Side-chain replacements in an antibody against an HNH nuclease domain protein

The antibody Fv covered a strongly charged surface on an HNH nuclease domain-containing protein from Paracoccaceae, where an arginine-rich helix met loops carrying several aspartates. All structures and binding effects were evaluated computationally, and none was measured.

The target, possibly one domain of the full protein: MAGHFFTTARGKAIRDSVLRRDDYTCQMCGADLRPGKRHKHSAVVDHTRPVSLRPDLQEDRDNMRAVCRTCHAVCDSIEKRANGDEARIAREKAAYRPVGRDGYPVNLK

The starting antibody: VH: QVQLKESGPGLVAPSQSLSITCTVSGFSLTSYAVNWIRQPPGKGLEWLGMIARNGKTKYNSALKSRLSITKDNSKSQVFLKMNSLQTDDTARYYCARSRLVYTASSAFEYWGQGTLVTVSA VL: DIQMTQTTSSLSASLGDRVTISCRASHDISEDVNWYQQKPDGTLKLLIYYADKLASGVPSRFSGSGSGTDYSLTISNLEQEDVATYFCQQDYSPPLTFGGGTKLEIK

In silico complex, binder last:
Amino acid sequence: MAGHFFTTARGKAIRDSVLRRDDYTCQMCGADLRPGKRHKHSAVVDHTRPVSLRPDLQEDRDNMRAVCRTCHAVCDSIEKRANGDEARIAREKAAYRPVGRDGYPVNLK
Amino acid sequence: QVQLKESGPGLVAPSQSLSITCTVSGFSLTSYAVNWIRQPPGKGLEWLGMIARNGKTKYNSALKSRLSITKDNSKSQVFLKMNSLQTDDTARYYCARSRLVYTASSAFEYWGQGTLVTVSA
Amino acid sequence: DIQMTQTTSSLSASLGDRVTISCRASHDISEDVNWYQQKPDGTLKLLIYYADKLASGVPSRFSGSGSGTDYSLTISNLEQEDVATYFCQQDYSPPLTFGGGTKLEIK
Repeated sequence: MAGHFFTTARGKAIRDSVLRRDDYTCQMCGADLRPGKRHKHSAVVDHTRPVSLRPDLQEDRDNMRAVCRTCHAVCDSIEKRANGDEARIAREKAAYRPVGRDGYPVNLK
Repeated sequence: QVQLKESGPGLVAPSQSLSITCTVSGFSLTSYAVNWIRQPPGKGLEWLGMIARNGKTKYNSALKSRLSITKDNSKSQVFLKMNSLQTDDTARYYCARSRLVYTASSAFEYWGQGTLVTVSA
Repeated sequence: DIQMTQTTSSLSASLGDRVTISCRASHDISEDVNWYQQKPDGTLKLLIYYADKLASGVPSRFSGSGSGTDYSLTISNLEQEDVATYFCQQDYSPPLTFGGGTKLEIK
């Protein structure tokens, strides 16, 4: 559903606005985002609260963040584990800390 | 409860460097971006630059060679340094927090009261 | 760089009036415009973001509109505390830039 929205003219404009707002930088891991679809750092716009749970927020830019493809897969995993708990989804996406600059996790959990 | 407060030198001689500290409370610098804006007396607002929650910086290209923005997340402080001051750098300097949590930048929702810096021989 | 132009630098109106402050961008900024109020003591407050979204705690007599290059802030039922300078600001592309400001006074 989210992917279909971003193929519309309005959805593309909103996607571009979110990417500019987020400085073409993954808001979870800090990677610079790339054009195209097939790279681990390809740009994706993630709905923080998924459209399946909050269709009323589909067009709300405040419910969106720029992420890389790898971090988007983490978002999908968080959503599956949360079993419909919107607040848990938002909290876990915000709290995610990948490996630090020295190659070790920033947080051990 | 969100607060930002700028602390600067007041008076600075030309050719010297400016250092201003923005001390924040009621939010974490790991969650929000902070922007710096200045206003010369009787004039409009000029964006100087920002530091994102992950430490990435952006600067106004007109001033980039003279500016450095850094922060200390544990002390809740953001620092502005500007080199090679001239009299037209006289302004009130503000720090401001972005509106959205966990994003790079957005509208400036909370502002400090600003600190006046006068550059005079 | 994107220039933001507020051609009216000063505006005088009466209590209860409806006033409109205009702002024009040099480029299409896709509604990525914010409005700020600066009180005479220098304090700044966000009023409007994304061209027409009211910021938290801002009275509903403030509204924003526009698209493309042309934007406006409207204050209905003008009150004494609305004496201030109003700035538009584009959030589309760095460097982030402000209009020159419109100073509103009560006659």

Numbering ran sequentially along each chain, and antibody residues are marked heavy or light. In the starting model, heavy CDR-H2 reached target Asp23, Thr25, Gln27 and Asp32, while CDR-H3 lay against target Arg21 and Asp62 and their surroundings. The light chain covered target Ser17, Arg20 and Arg61. Each mutant was made from the best design so far, the incumbent, and compared with it.

The first mutant carried heavy R99E, in CDR-H3, where the arginine formed a salt bridge with target Asp62. As a result of the replacement, predicted affinity decreased sharply, and the model could not place the antibody reliably. Glutamate reversed the charge, probably turning an attraction to the aspartate into a repulsion.

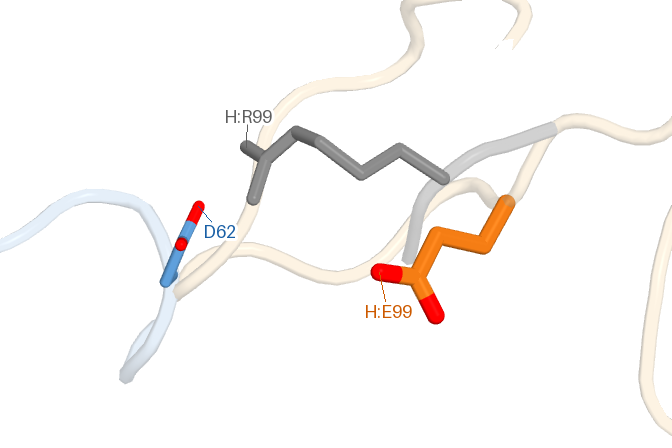
Heavy R99E is overlaid on the earlier pose near target Asp62, with the old side chain gray, the new one orange and target residues blue. Only one of the repeated predictions is pictured each time, with dashes for its possible hydrogen bonds; only those that persist from model to model count as bonds in the text.

Heavy R99H changed the same partner of target Asp62 to histidine. Compared with the incumbent, it produced much looser modelled binding, with no dependable pose. Histidine is shorter than arginine and mostly uncharged at neutral pH, so removing the positive charge appeared to be damaging even without reversing it.

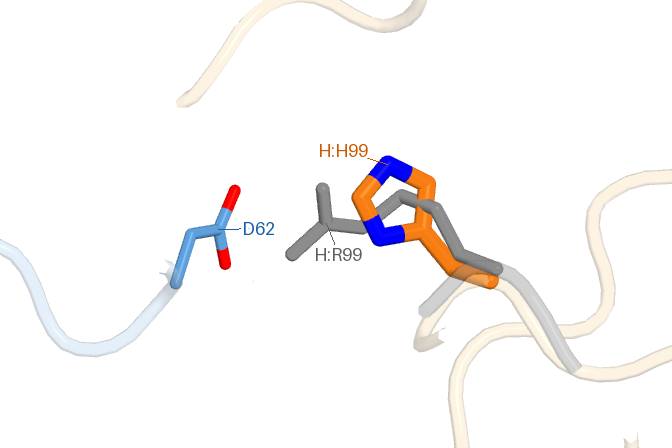
Heavy R99H is overlaid on the earlier pose beside target Asp62.

Heavy R53F replaced a CDR-H2 arginine that hydrogen-bonded to the backbone of target Gln27 and sat close to target Arg65. Given this replacement, the antibody was expected to bind far better, and the mutant became the incumbent. The pose shifted, and the phenylalanine packed against target Pro98 and Val99. Heavy Tyr102 gained contacts with target Gln27 and Pro98, and heavy Ala104 formed a main-chain hydrogen bond with target Arg21, although heavy Lys56 lost its bond to target Thr25 and some packing elsewhere disappeared. The gain probably came from relieving repulsion between like charges while covering a nonpolar patch.

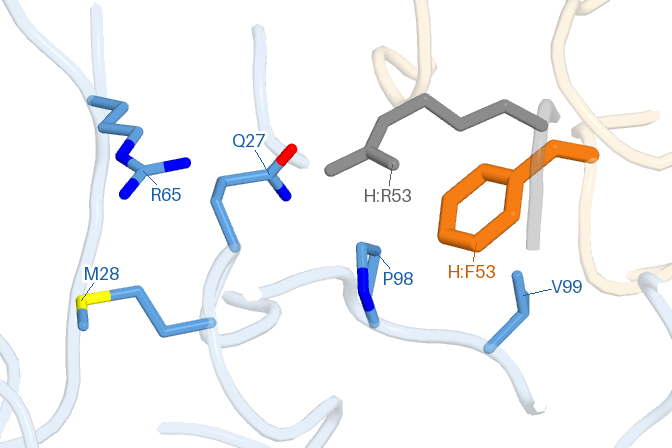
Heavy R53F is shown with target Gln27, Arg65, Pro98 and Val99.

Heavy K58Y, also in CDR-H2, exchanged a lysine that was salt-bridged to target Asp23. Predicted affinity fell steeply as a result, and no trustworthy complex emerged. Tyrosine can donate a hydrogen bond, but its rigid, neutral ring was presumably a poor substitute for a flexible, positive side chain next to an aspartate.

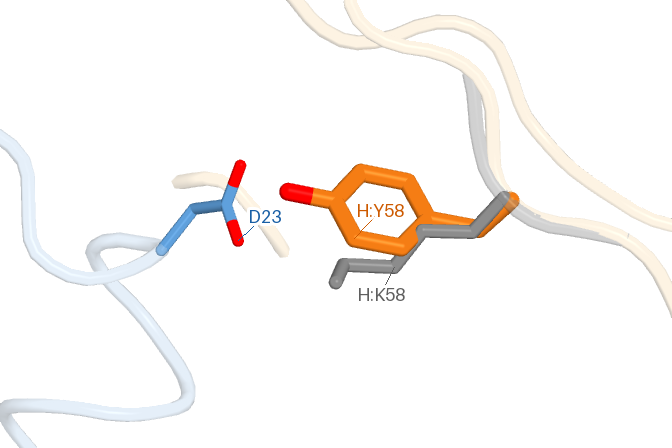
Heavy K58Y is overlaid on the earlier pose beside target Asp23.

Heavy Y102G removed a CDR-H3 ring. The tyrosine packed against target Arg97 and Pro98, and its backbone hydrogen-bonded to target Gln27. Set against the incumbent, the mutant gave roughly equivalent computed binding and was not kept. The glycine only grazed Gln27, but the pose moved: heavy Phe53 left target Pro98 for Gln27 and Leu108, and heavy Asn54 bonded to the backbone of target Gly30. These new contacts may have offset the losses, making the ring dispensable.

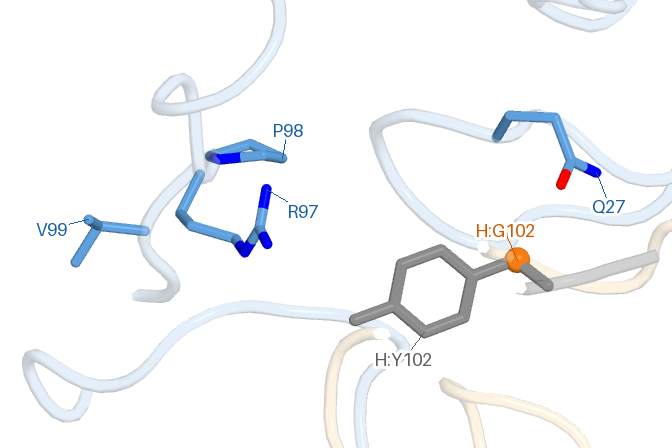
Heavy Y102G is shown with target Gln27, Arg97, Pro98 and Val99.

The next mutant combined light D32N and light Y49R. The aspartate, in CDR-L1, hydrogen-bonded to target Ser17 and formed salt bridges with target Arg20 and Arg61, while the framework tyrosine only brushed target Asp62. With this pair, the antibody was predicted to bind far worse, and its placement became uncertain. Losing a negative charge and adding a positive one near target arginines was a plausible cause, though the two effects could not be separated.

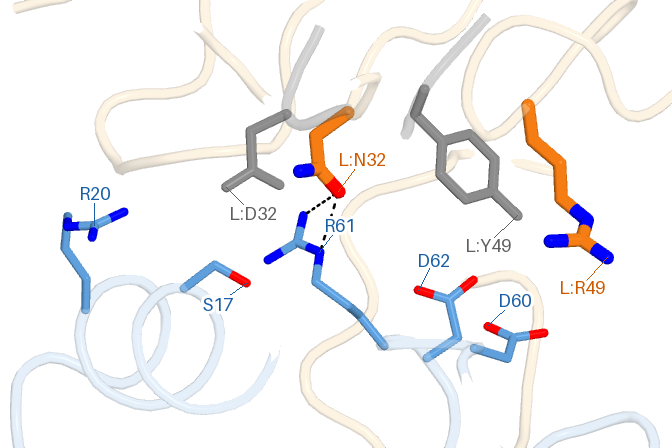
Light D32N and Y49R are shown with target Ser17, Arg20, Arg61 and Asp62.

Heavy R99N put a small amide in place of the arginine paired with target Asp62. It caused a large decrease in predicted affinity and left no reliable pose. Asparagine has neither the charge nor the reach of arginine, which suggested that polarity alone was not enough here.

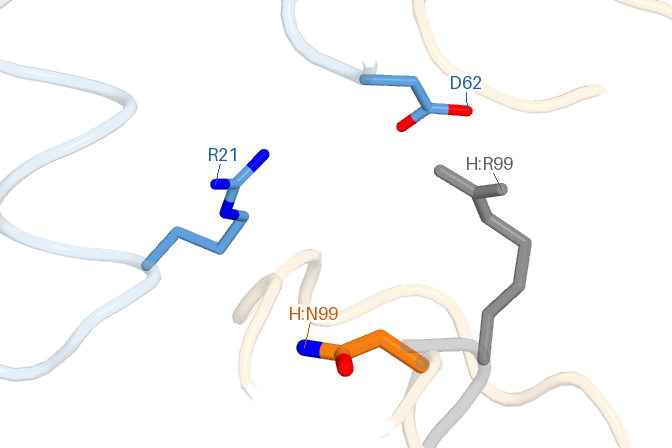
Heavy R99N is overlaid on the earlier pose near target Arg21 and Asp62.

Heavy S105G trimmed a CDR-H3 serine whose main chain hydrogen-bonded to that of target Arg21. Relative to the incumbent, it produced much looser computed binding. The main-chain bond survived, and the CDR-H2 lysines regained some earlier contacts, but heavy Tyr102 lost its hold on target Gln27 and Pro98, bonding to Arg97 instead, and heavy Thr103 stopped packing on target Arg21. Glycine may have made the loop too flexible to hold these neighbors in place.

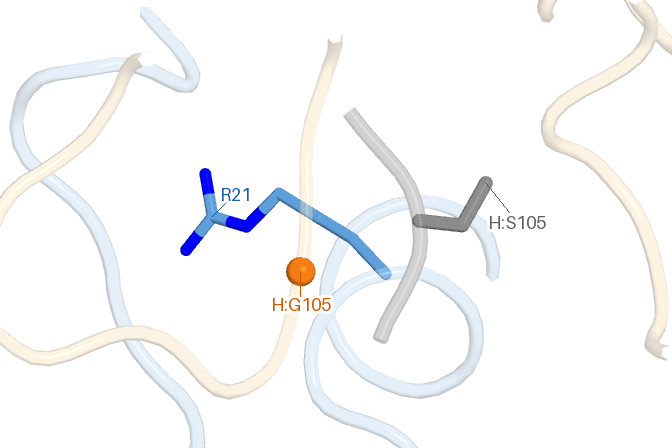
Heavy S105G is shown with target Arg21.

Light Y92E altered a CDR-L3 tyrosine that packed against target Arg20 and hydrogen-bonded to it through its own backbone. An antibody given this replacement was expected to bind much worse, and the model found no convincing arrangement for it. An acid might seem a natural partner for arginine, but this one was already paired with light Asp32, and the broad aromatic surface probably mattered more than another charge.

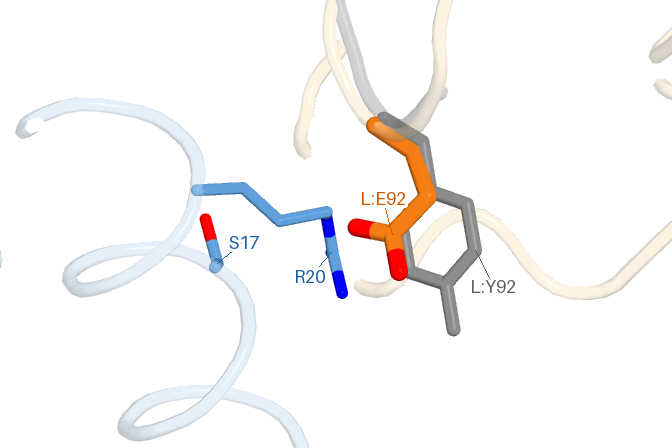
Light Y92E is overlaid on the earlier pose near target Ser17 and Arg20.

Heavy Y102W enlarged the ring that lay against target Arg97 and Pro98, at the position whose backbone bonded to target Gln27. Modelled affinity dropped markedly as a result, and the complex could not be positioned with confidence. Since glycine had been tolerated, the likelier problem was fitting the bulky indole, rather than losing the tyrosine.

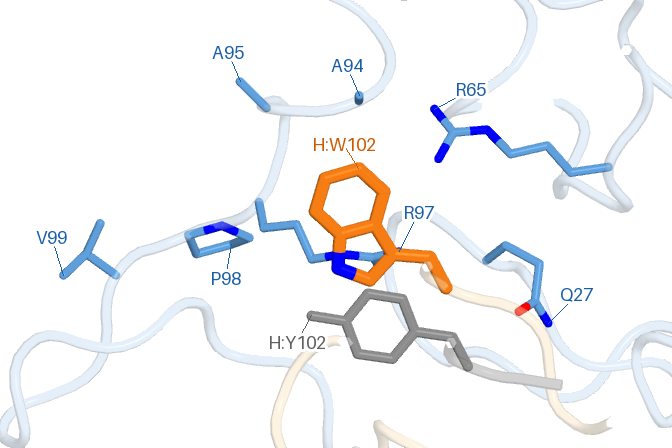
Heavy Y102W is shown with target Gln27, Arg65, Arg97, Pro98 and Val99.

Heavy S105T was then paired with light D32E. The serine made its main-chain bond with target Arg21, and the aspartate engaged target Ser17, Arg20 and Arg61. Compared with the incumbent, the pair produced tighter predicted binding, and this mutant took over, retaining heavy R53F. Threonine kept the main-chain bond. Glutamate kept the hydrogen bond to Ser17 and the salt bridge to Arg20, and added packing on Ser17, but gave up the bridge to Arg61. A branched threonine may have steadied the loop, or the longer acid may have fitted the helix better; neither was tested alone.

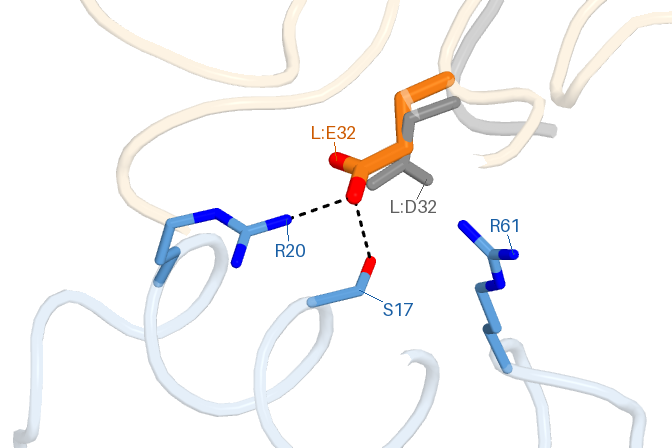
Light D32E is shown with target Ser17, Arg20 and Arg61.

Heavy T103Q and light Y50N changed a CDR-H3 threonine resting on target Arg21 and a CDR-L2 tyrosine resting on target Arg61. With both, the antibody was predicted to bind far worse. The glutamine still packed on Arg21, but the asparagine hardly reached Arg61. Light Tyr49 gained a hydrogen bond to target Asp62, while heavy Thr30, Phe53 and Leu100 lost packing on target Gly103, Val99 and Arg21, respectively. Loss of the ring over Arg61 may have contributed, although either replacement could have been responsible.

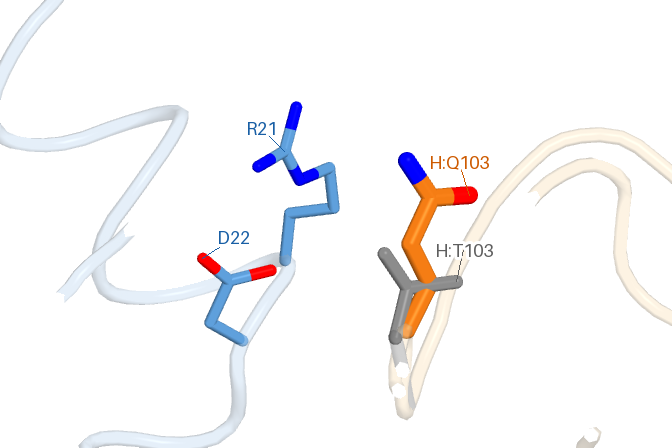
Heavy T103Q is shown with target Arg21 and Asp22.

Heavy Y102R replaced the tyrosine that now hydrogen-bonded to target Gln27 and Arg97 and packed on Pro98. As a result, computed affinity decreased greatly. The arginine bonded to the backbone of Gln27 but brought its charge close to Arg97, and heavy Phe53 came away from target Pro98 and Val99. Repulsion probably disturbed this region, so a position that could do without a side chain still did not accept just any substitute.

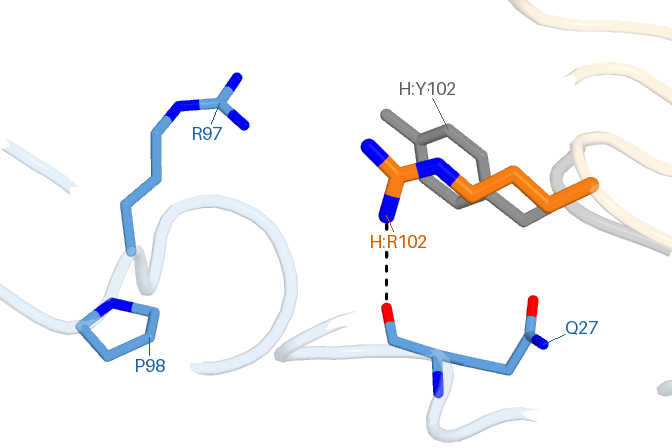
Heavy Y102R is shown with target Gln27, Arg97 and Pro98.

Light E32P and light Y50P placed prolines where the glutamate held target Ser17 and Arg20 and the tyrosine covered target Arg61. Beside the incumbent, this mutant showed much looser modelled binding. Light Pro32 merely skimmed Arg61, and light Pro50 made no lasting contact. The pose shifted, giving light Tyr92 new contacts with target Ser17 and Arg20 but costing the heavy chain packing on target Pro98, Val99 and Gly103. The lost acid, the lost ring and proline's backbone constraints could all have contributed.

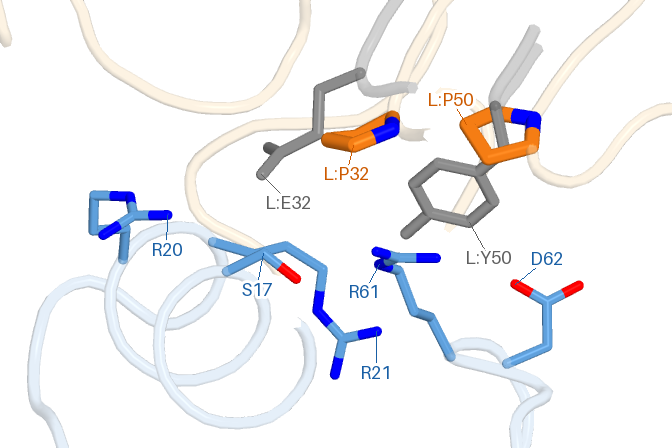
Light E32P and Y50P are shown with target Ser17, Arg20, Arg21, Arg61 and Asp62.

Heavy N54K changed a CDR-H2 asparagine that lightly touched target Thr25, Val99 and Tyr104. Given the lysine, the antibody was expected to bind far worse. In a shifted pose, the new side chain bonded to the backbone of target Gly30 and formed a salt bridge with target Asp32. However, heavy Lys56 left that aspartate for target Asp23, and heavy Phe53 and Thr30 lost packing on target Pro98 and Gly103. The lysine seemed to have taken a neighbor's partner at the expense of nonpolar contact.

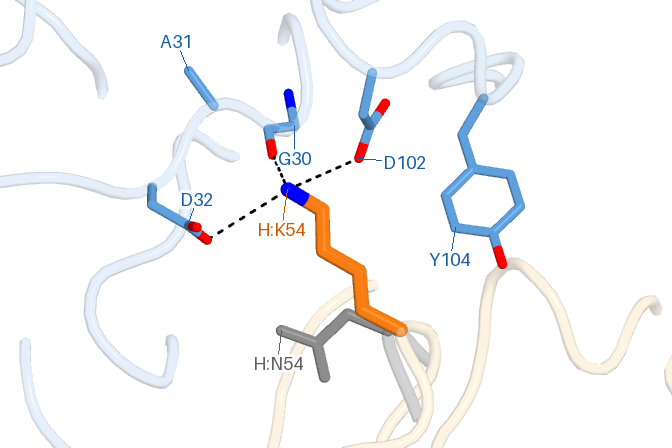
Heavy N54K is shown near target Gly30, Asp32 and Tyr104, with the old antibody overlaid on the new pose.

Heavy R99I put a branched hydrocarbon in place of the arginine bridging to target Asp62. Predicted affinity fell heavily in consequence, and no credible pose was found. Isoleucine could not pair with a carboxylate, and the results for glutamate, histidine and asparagine likewise pointed to a need for a long, positive side chain.

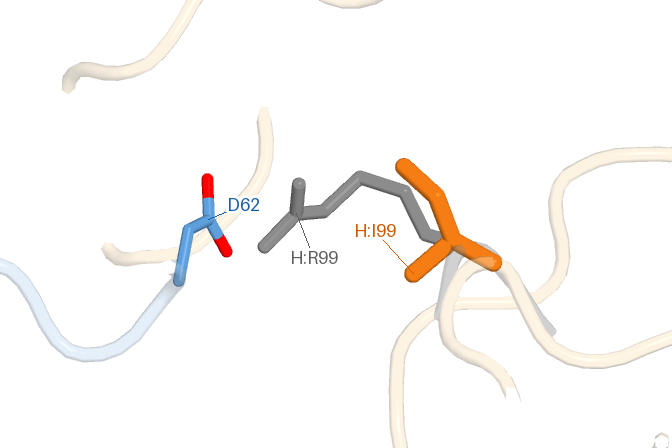
Heavy R99I is shown with target Asp62.

The best design overall carried heavy R53F, heavy S105T and light D32E. It was predicted to bind far better than the starting antibody, with a confidently modelled interface.

Its sequence: VH: QVQLKESGPGLVAPSQSLSITCTVSGFSLTSYAVNWIRQPPGKGLEWLGMIAFNGKTKYNSALKSRLSITKDNSKSQVFLKMNSLQTDDTARYYCARSRLVYTATSAFEYWGQGTLVTVSA VL: DIQMTQTTSSLSASLGDRVTISCRASHDISEEVNWYQQKPDGTLKLLIYYADKLASGVPSRFSGSGSGTDYSLTISNLEQEDVATYFCQQDYSPPLTFGGGTKLEIK

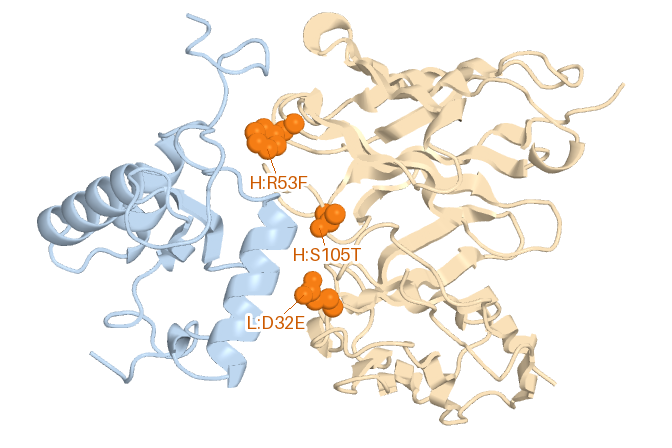
The whole final complex is shown with the target pale blue, the antibody pale orange and the side chains that differ from the start as orange spheres.

The predictions favored a binder that matched this target's charges locally and covered its nonpolar patch. On the heavy chain, that meant Arg99 opposite target Asp62, Lys58 opposite target Asp23, Lys56 left paired with target Asp32, and a phenylalanine at position 53 against target Pro98 and Val99. CDR-H3 held the main chain of target Arg21 through heavy Ala104 and position 105, where serine or threonine served. On the light chain, the models favored Tyr92 against target Arg20 and, on evidence from paired replacements only, an acid at position 32 facing target Ser17 and Arg20 and a tyrosine at position 50 over target Arg61.

The predictions argued against removing the positive charges that faced target aspartates, placing arginine near target Arg65 or Arg97, putting tryptophan at heavy position 102, and using glycine at heavy position 105. They also gave no reward to an added salt bridge that displaced an existing one and cost packing nearby.